Nanobody substitutions against an MBL fold metallo-hydrolase

The surface that this nanobody covers on its target, an MBL fold metallo-hydrolase, is made mostly of loops, with a few residues contributed by strands. It mixes aromatic rings and cysteines with acidic and basic side chains. Nothing here has been measured at the bench: the structures and all the changes in binding are a model's predictions.

Target sequence: MKPKIEEIDFGKVVINGENYRDKDLIVYWDGTIETREKSHTFSEKDFKSILKKKPETVIISTGFYDCVKVDNMIDVLGRLHKVKVIKSRTQEACKTFNELEGKIAIFIHPTC

Starting nanobody sequence: EVQLVESGGGLVQAGGSLRLSCVASGIDISVHEMAWYRQPPGNERDWVATIFKEHTSYADSVKGRFTVSRDNAKNTLYLQMNSLEPEDTATYYCWDDNERIWGQGTLVTVSS

Predicted complex (target, then binder):
Amino acid sequence: MKPKIEEIDFGKVVINGENYRDKDLIVYWDGTIETREKSHTFSEKDFKSILKKKPETVIISTGFYDCVKVDNMIDVLGRLHKVKVIKSRTQEACKTFNELEGKIAIFIHPTC
Amino acid sequence: EVQLVESGGGLVQAGGSLRLSCVASGIDISVHEMAWYRQPPGNERDWVATIFKEHTSYADSVKGRFTVSRDNAKNTLYLQMNSLEPEDTATYYCWDDNERIWGQGTLVTVSS
Repeated sequence: MKPKIEEIDFGKVVINGENYRDKDLIVYWDGTIETREKSHTFSEKDFKSILKKKPETVIISTGFYDCVKVDNMIDVLGRLHKVKVIKSRTQEACKTFNELEGKIAIFIHPTC
Repeated sequence: EVQLVESGGGLVQAGGSLRLSCVASGIDISVHEMAWYRQPPGNERDWVATIFKEHTSYADSVKGRFTVSRDNAKNTLYLQMNSLEPEDTATYYCWDDNERIWGQGTLVTVSS
């Protein structure tokens, strides 16, 4: 069952009643939650890792202040794999994840 | 070159307070995401607190006891530590998330 992002504040994400602080998250429609060391880059490698689960849509949060640099090749890879790519700031990205149905994956960068 | 220099560590009794400072040079901390980390003896470095603009975020273990702040005129980051406990014993590091650099650390020892 797709989890709901219950709370998103600067540096804090709450999913399934658990607090995730100052870490990047990848959340999948099947309930899988992955963490990584926080970074201001979202690379082709990061995207390819998400594609392994064959999502229909990947939402890439760019941070509260758009500090995340997203690799230019990701749009190309999305088209090649027929995956919709949505990029937005973190609060909007989390809202979109909660509202969309289907095989949705989201990358959450919870700081700037 | 960019430098972060921590100070203010020392030996303090449980229940006491300390204020740590991190003086930055080569950068403008008012526009960077700055953080405090700590490394307890024999353990991994743990996140403590982050500050960016008016936003602050804290690890659950220090919330309500520690306050991160800065003085932009002095280009200095602070960590006010109150109600110290023996488990707060660690080397405290200043971190600039934009530059990806550490300070040298300052040791805090909390005795019972």

On the target, the strands supply D9, N19 and R21, and the loops supply F10, G11, D22, E37, K38, S39, H40, F64, Y65, C67, T111 and C112. Residues are numbered sequentially along each chain, without an antibody numbering scheme. Each mutant is made from, and compared with, the best design so far, called the parent sequence. At first this is the starting nanobody, which the model cannot place on the target with confidence.

F52I, in the binder's CDR2, gives a predicted loss. A flat aromatic ring is exchanged for a smaller, branched aliphatic side chain, so the position stays hydrophobic but changes shape. Neither version has a dependable placement on the target, and the loss cannot be traced to a particular contact.

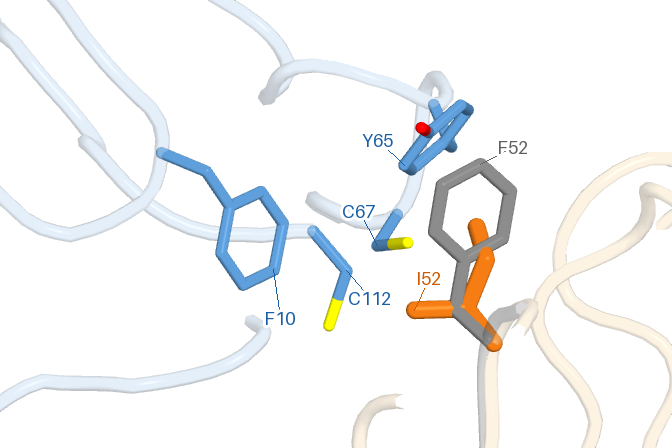
F52I, with the old binder laid onto the new pose, shows the old side chain in gray, the new one in orange and target F10, Y65, C67 and C112 in blue. Throughout, dashed lines are the polar contacts of just the one model drawn; only those that persist from model to model count as bonds in the text.

R100W, in CDR3, scores below the parent sequence. It removes a flexible, positively charged side chain and installs a bulky indole. The docking is uncertain before and after, so there is no telling whether the missing charge or the added bulk matters more.

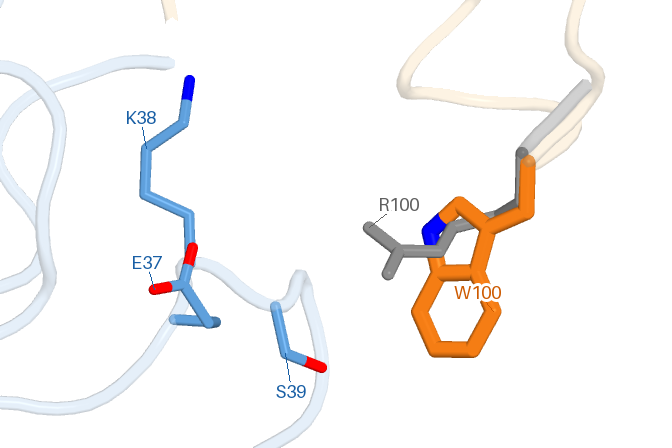
R100W is shown with target E37, K38 and S39.

S57D is predicted to diminish binding. This CDR2 substitution turns a small neutral hydroxyl into a carboxylate, which is generally costly to bury without a partner. That is only a possible reason, since the complex remains too uncertain to read.

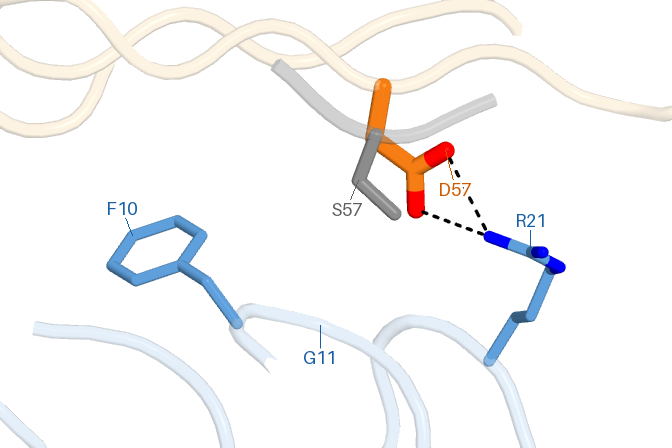
S57D appears alongside target F10, G11 and R21.

F52T brings a predicted loss. Threonine is branched like isoleucine, but smaller and partly polar, and it offers much less nonpolar surface than the binder's phenylalanine. No reliable contacts are available to explain the result.

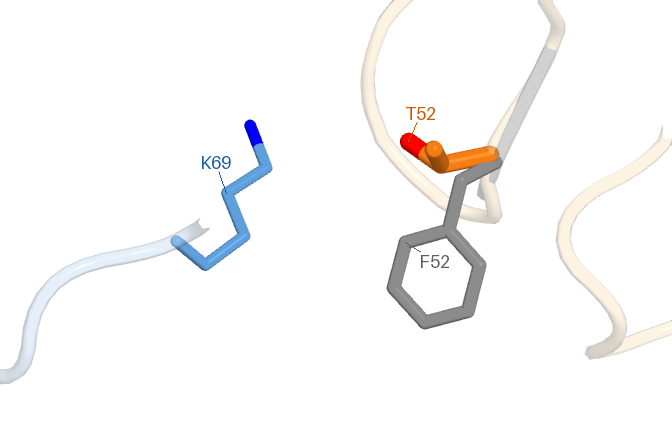
F52T is shown with target K69, the old binder superposed on the new pose.

F52R scores below the parent sequence. Arginine has ample length and a flat end group, so size alone does not seem to replace what phenylalanine provides in CDR2. The binder's position on the target is still unresolved.

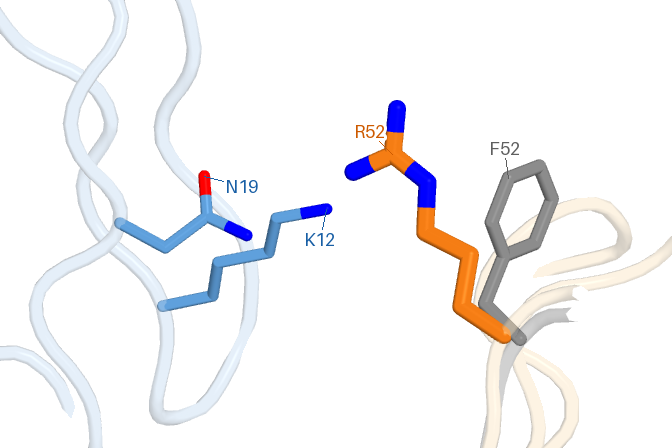
F52R is drawn with target K12 and N19, with the old binder overlaid on the new pose.

E33N, in CDR1, is predicted to diminish binding. The side chain stays polar but becomes shorter and loses its negative charge. Either reach or charge could be responsible, and without a trustworthy complex the two cannot be separated.

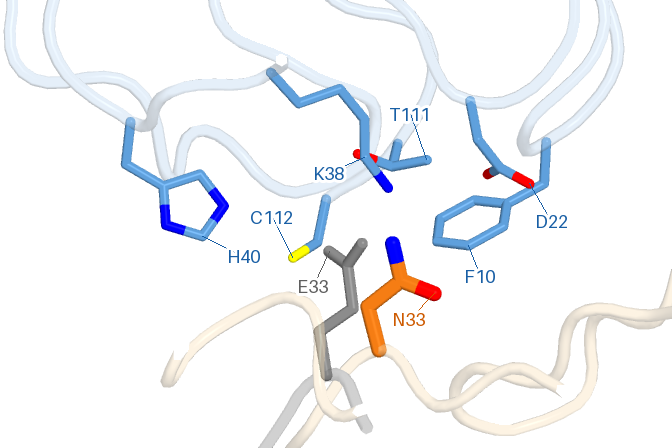
E33N is shown among target F10, D22, K38, H40, T111 and C112.

With F52G, the result is a predicted loss. Glycine removes the side chain altogether and gives the CDR2 backbone more freedom. Both changes could make a binding surface less well defined, although the model offers no firm arrangement in which to check this.

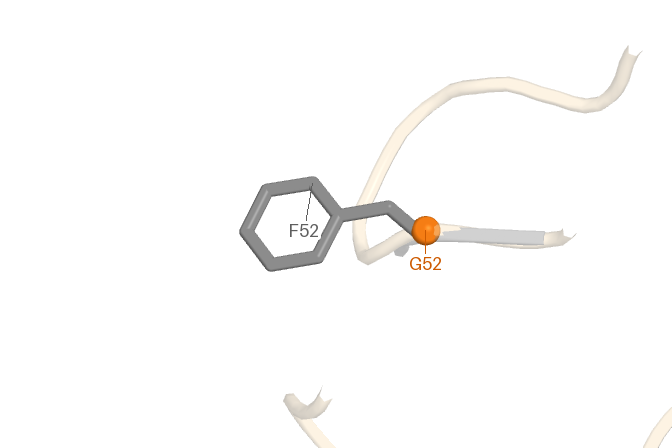
F52G is shown with the old binder laid onto the new pose and no target residue near enough to draw.

F52S also scores below the parent sequence. Serine lacks the unusual backbone freedom of glycine, which suggests that the missing ring is the problem the two mutants share. The docking again stays uncertain.

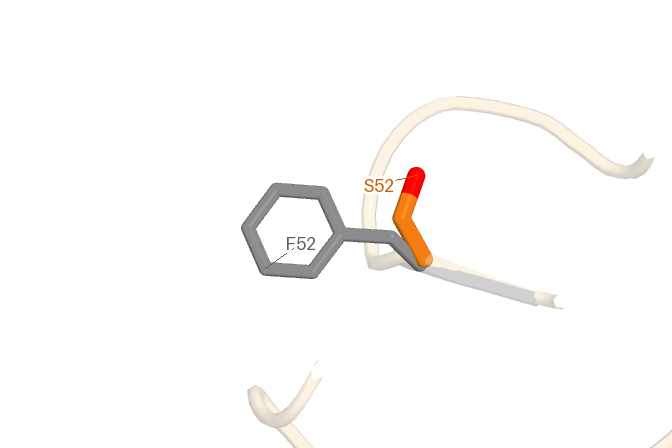
F52S appears with the old binder superposed on the new pose, without any target residue in drawing range.

F52L is predicted to diminish binding, and it too leaves the placement unsettled. Leucine is a close aliphatic stand-in for phenylalanine, yet it joins isoleucine, threonine, arginine, glycine and serine in falling short. The inference that fits them all is that binder position 52 benefits from a broad aromatic face, which hydrophobicity or length alone does not supply. F52 stays.

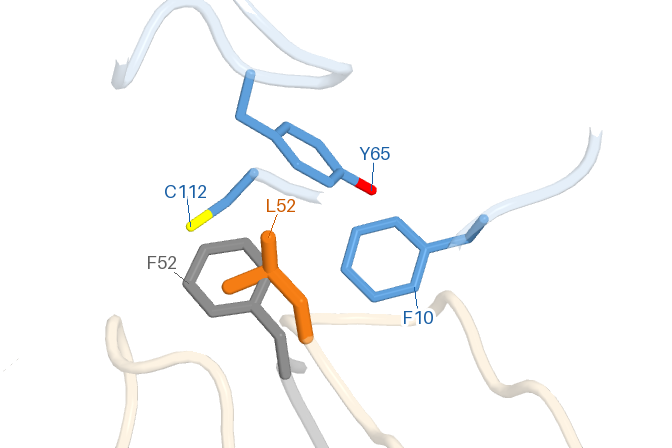
F52L is shown with target F10, Y65 and C112.

T50I, in CDR2, scores about level with the parent sequence. The original threonine has no contacts that can be trusted, whereas the isoleucine is modelled against the ring of target F10. A nonpolar side chain is a reasonable neighbour for that ring, but the contact brings no clear predicted advantage, and the substitution is not carried forward.

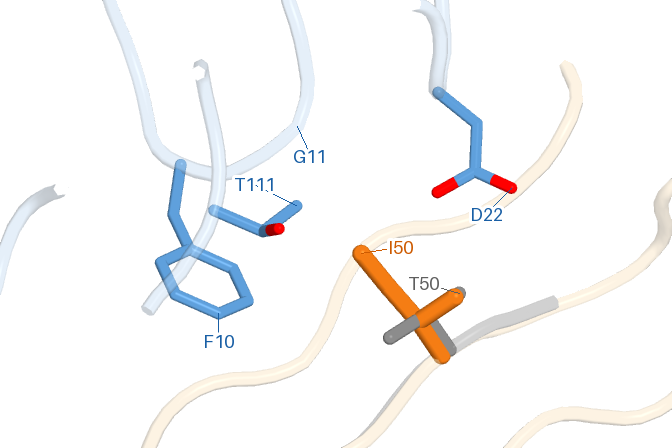
T50I is drawn with target F10, G11, D22 and T111.

E33F+A59T gives a predicted loss. The first substitution replaces the CDR1 acid with an aromatic ring, and the second puts a larger, hydroxyl-bearing side chain in CDR2. Neither can be located reliably against the target. Like E33N, this mutant gives up the binder's glutamate, but A59T may share the blame.

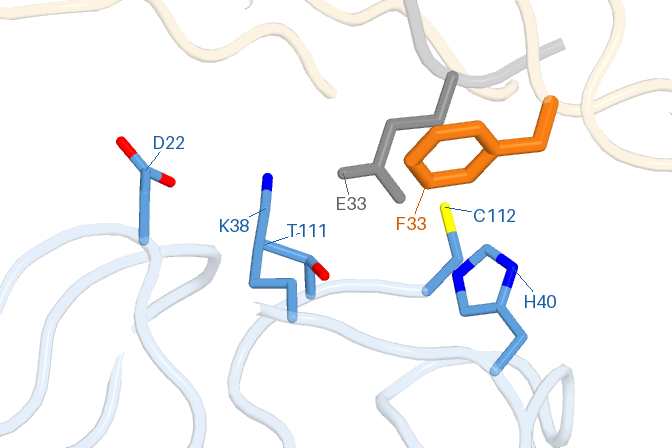
E33F is shown with target D22, K38, H40, T111 and C112.

Y58F+N98F gives a large predicted gain. Where the starting design has no settled placement, this mutant has interpretable contacts. In CDR3, the new F98 rests against target H40, C67 and C112. In CDR2, F58, now without the tyrosine hydroxyl, only grazes target R21.

A histidine ring and two cysteines offer a polarizable surface that should suit a phenyl ring better than the small polar amide of asparagine. That makes the packing at binder position 98 a plausible contribution, but neither substitution is tested alone, so the gain belongs to the pair. Both enter the parent sequence.

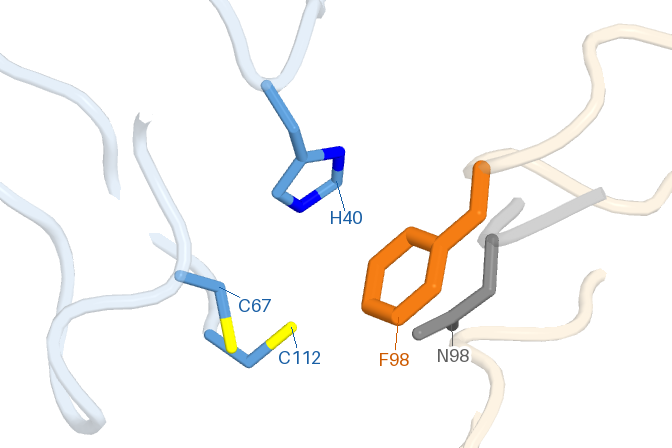
N98F is shown with target H40, C67 and C112.

R100Y scores below this new parent sequence. The binder's arginine forms a hydrogen bond to the backbone of target K38, while the tyrosine bonds to the backbone of target H40. Other binder residues adjust as well. E33 trades its packing against target H40 for a hydrogen bond. D97 loses its original hydrogen bond to that histidine, forms a backbone one in its place, and gains a salt bridge with target K38.

These contacts do not readily explain the loss. They do show that a substitution in CDR3 can rearrange the surrounding polar network, and that a new salt bridge is no guarantee of better predicted binding. R100 is retained.

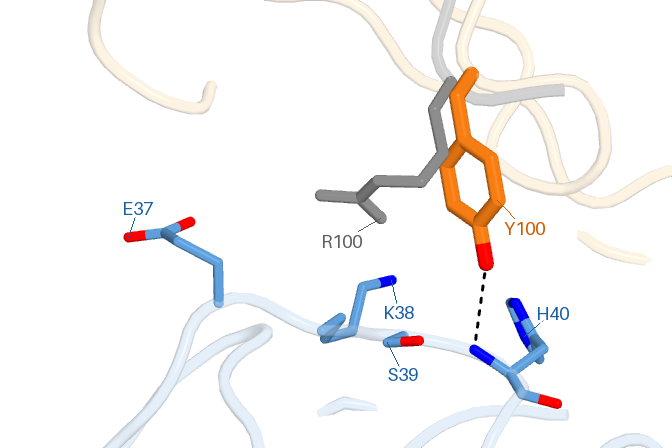
R100Y is drawn with target E37, K38, S39 and H40.

D97S, in CDR3, is predicted to boost binding. The aspartate lies against target H40 and forms a hydrogen bond with it, whereas the smaller serine makes only glancing contact. Binder E33 also stops packing against target H40 and T111.

Since contacts are lost, they do not account for the gain by themselves. One possibility is that two binder acids, E33 and D97, crowd the same histidine, and that a small neutral residue relieves their repulsion or the cost of stripping water from a charge. D97S is carried forward.

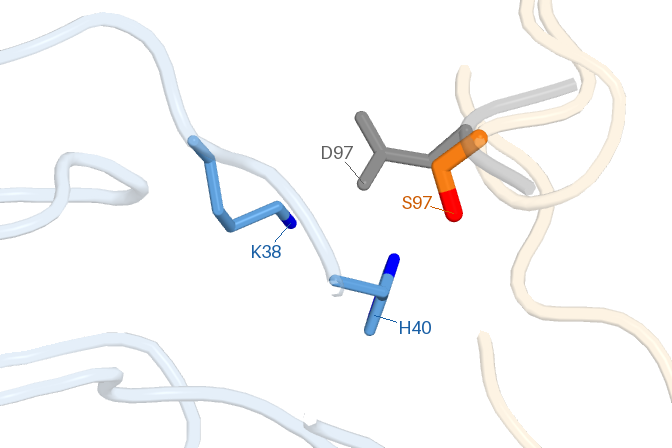
D97S appears with target K38 and H40.

H55R, in CDR2, scores above the parent sequence. The histidine sits against target F10 and Y65 and forms a hydrogen bond with Y65. Arginine gives up that bond, keeps contact with both rings, and makes a salt bridge with target D9. Nearby, binder K53 comes to rest against target Y65.

Arginine seems well matched to a patch where an acid adjoins aromatic residues: its long side chain can lie along the rings while its charged tip reaches the carboxylate. That combination probably outweighs the lost hydrogen bond. H55R joins the parent sequence.

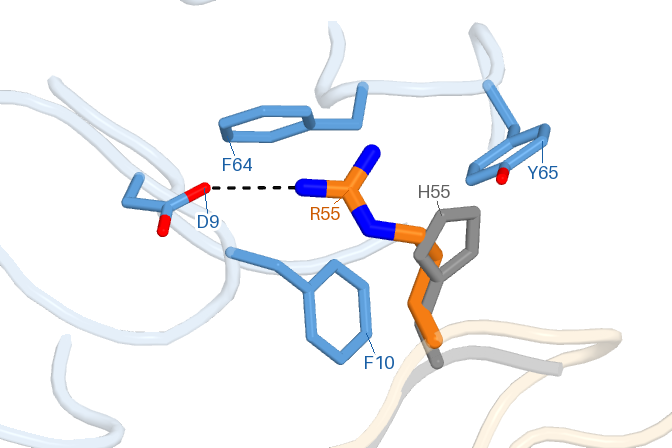
H55R is shown with target D9, F10, F64 and Y65.

K53R+F58K leaves predicted binding essentially unchanged. At binder position 53, arginine leans on target Y65 as lysine does. At position 58, lysine only brushes target R21, as phenylalanine does. A close approach between two positive charges, binder K63 and target R21, disappears, with no net benefit.

The similar contacts suggest that both CDR2 positions tolerate these changes, although opposing effects could be cancelling. Neither substitution is kept.

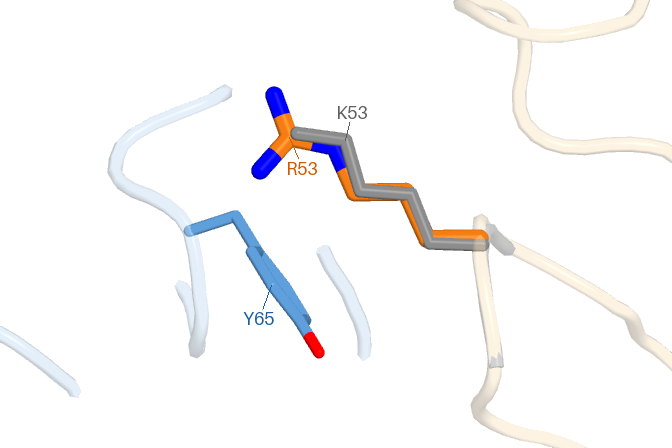
K53R is drawn with target Y65.

R100Y, now made on a parent sequence that carries S97 and R55, again gives a predicted loss. Here the binder's arginine only skims target E37, K38 and S39, and the tyrosine forms a hydrogen bond with target S39. The direct contacts therefore do not explain the result. Tryptophan and tyrosine have both fallen short at this position, which may reflect a preference for a flexible, charged side chain beside this polar loop, or an effect on the shape of CDR3.

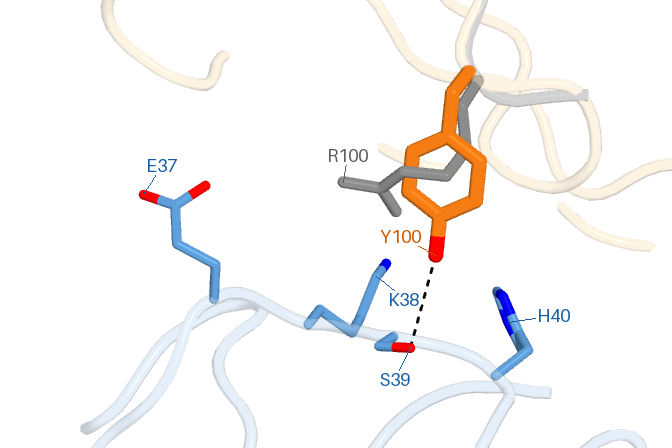
R100Y is shown beside target E37, K38, S39 and H40.

F98L is predicted to diminish binding. The binder's phenylalanine spans target H40, C67 and C112, while leucine keeps only the contact with H40. Binder T50 gains contact with target F10, but this does not make up the difference. The likely reason is that leucine lacks the reach and flat face needed to cover the cysteines as well as the histidine. This single substitution supports a role for the ring at position 98, though it does not apportion the earlier gain between Y58F and N98F.

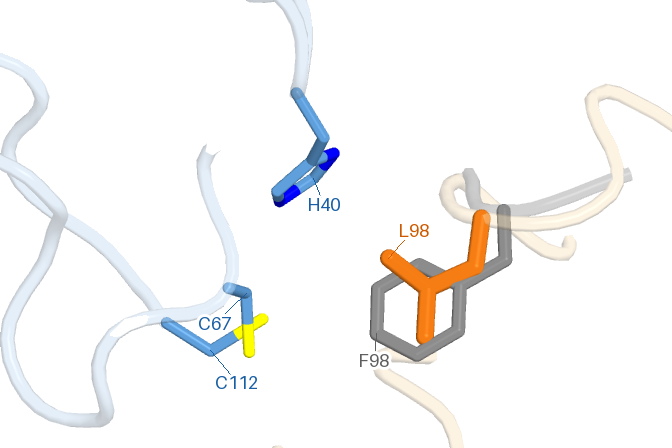
F98L appears with target H40, C67 and C112.

The best design overall is the starting nanobody with H55R+Y58F+D97S+N98F. It scores far above the start, and its interface is predicted with confidence.

Final nanobody sequence: EVQLVESGGGLVQAGGSLRLSCVASGIDISVHEMAWYRQPPGNERDWVATIFKERTSFADSVKGRFTVSRDNAKNTLYLQMNSLEPEDTATYYCWDSFERIWGQGTLVTVSS

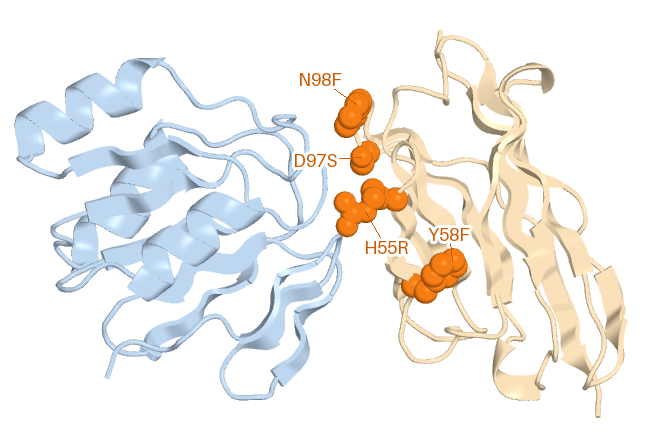
The whole final complex is shown with the target in pale blue, the binder in pale orange and the side chains changed by H55R+Y58F+D97S+N98F as orange spheres.

For this target, the predictions favor a binder with two aromatic anchors. Binder F52 lies against target F10, Y65, C67 and C112, and binder F98 meets the same cysteines together with target H40. Phenylalanine is preferred over every alternative tried at either position, including leucine, though other aromatic residues are untested there. The rest of CDR2 extends the coverage of the target's rings: binder S57 rests on F10, K53 rests on Y65, and E54 forms a hydrogen bond with Y65. At binder position 55, the predictions favor arginine, which touches both rings and pairs with target D9.

Polar contacts surround these anchors. Binder E33 makes a salt bridge with target K38 and hydrogen bonds with target H40, T111 and the backbone of C112, which argues for keeping a glutamate there. At binder position 97, a small neutral serine is favored over a second acid. Target D22 takes hydrogen bonds from binder T50 and framework W47, while target R21 lies against W47 and forms a salt bridge with framework D60. Binder position 58 makes little contact and appears to leave some room for variation.

The changes the predictions discourage are removing the ring at binder position 52 or 98, giving up the glutamate at 33, placing aspartate at 57 or 97, and replacing R100 with a large aromatic residue. They favor rings over the target's cysteines and complementary charges at the edges of that patch, and an extra hydrogen bond alone is not enough reason to expect stronger binding.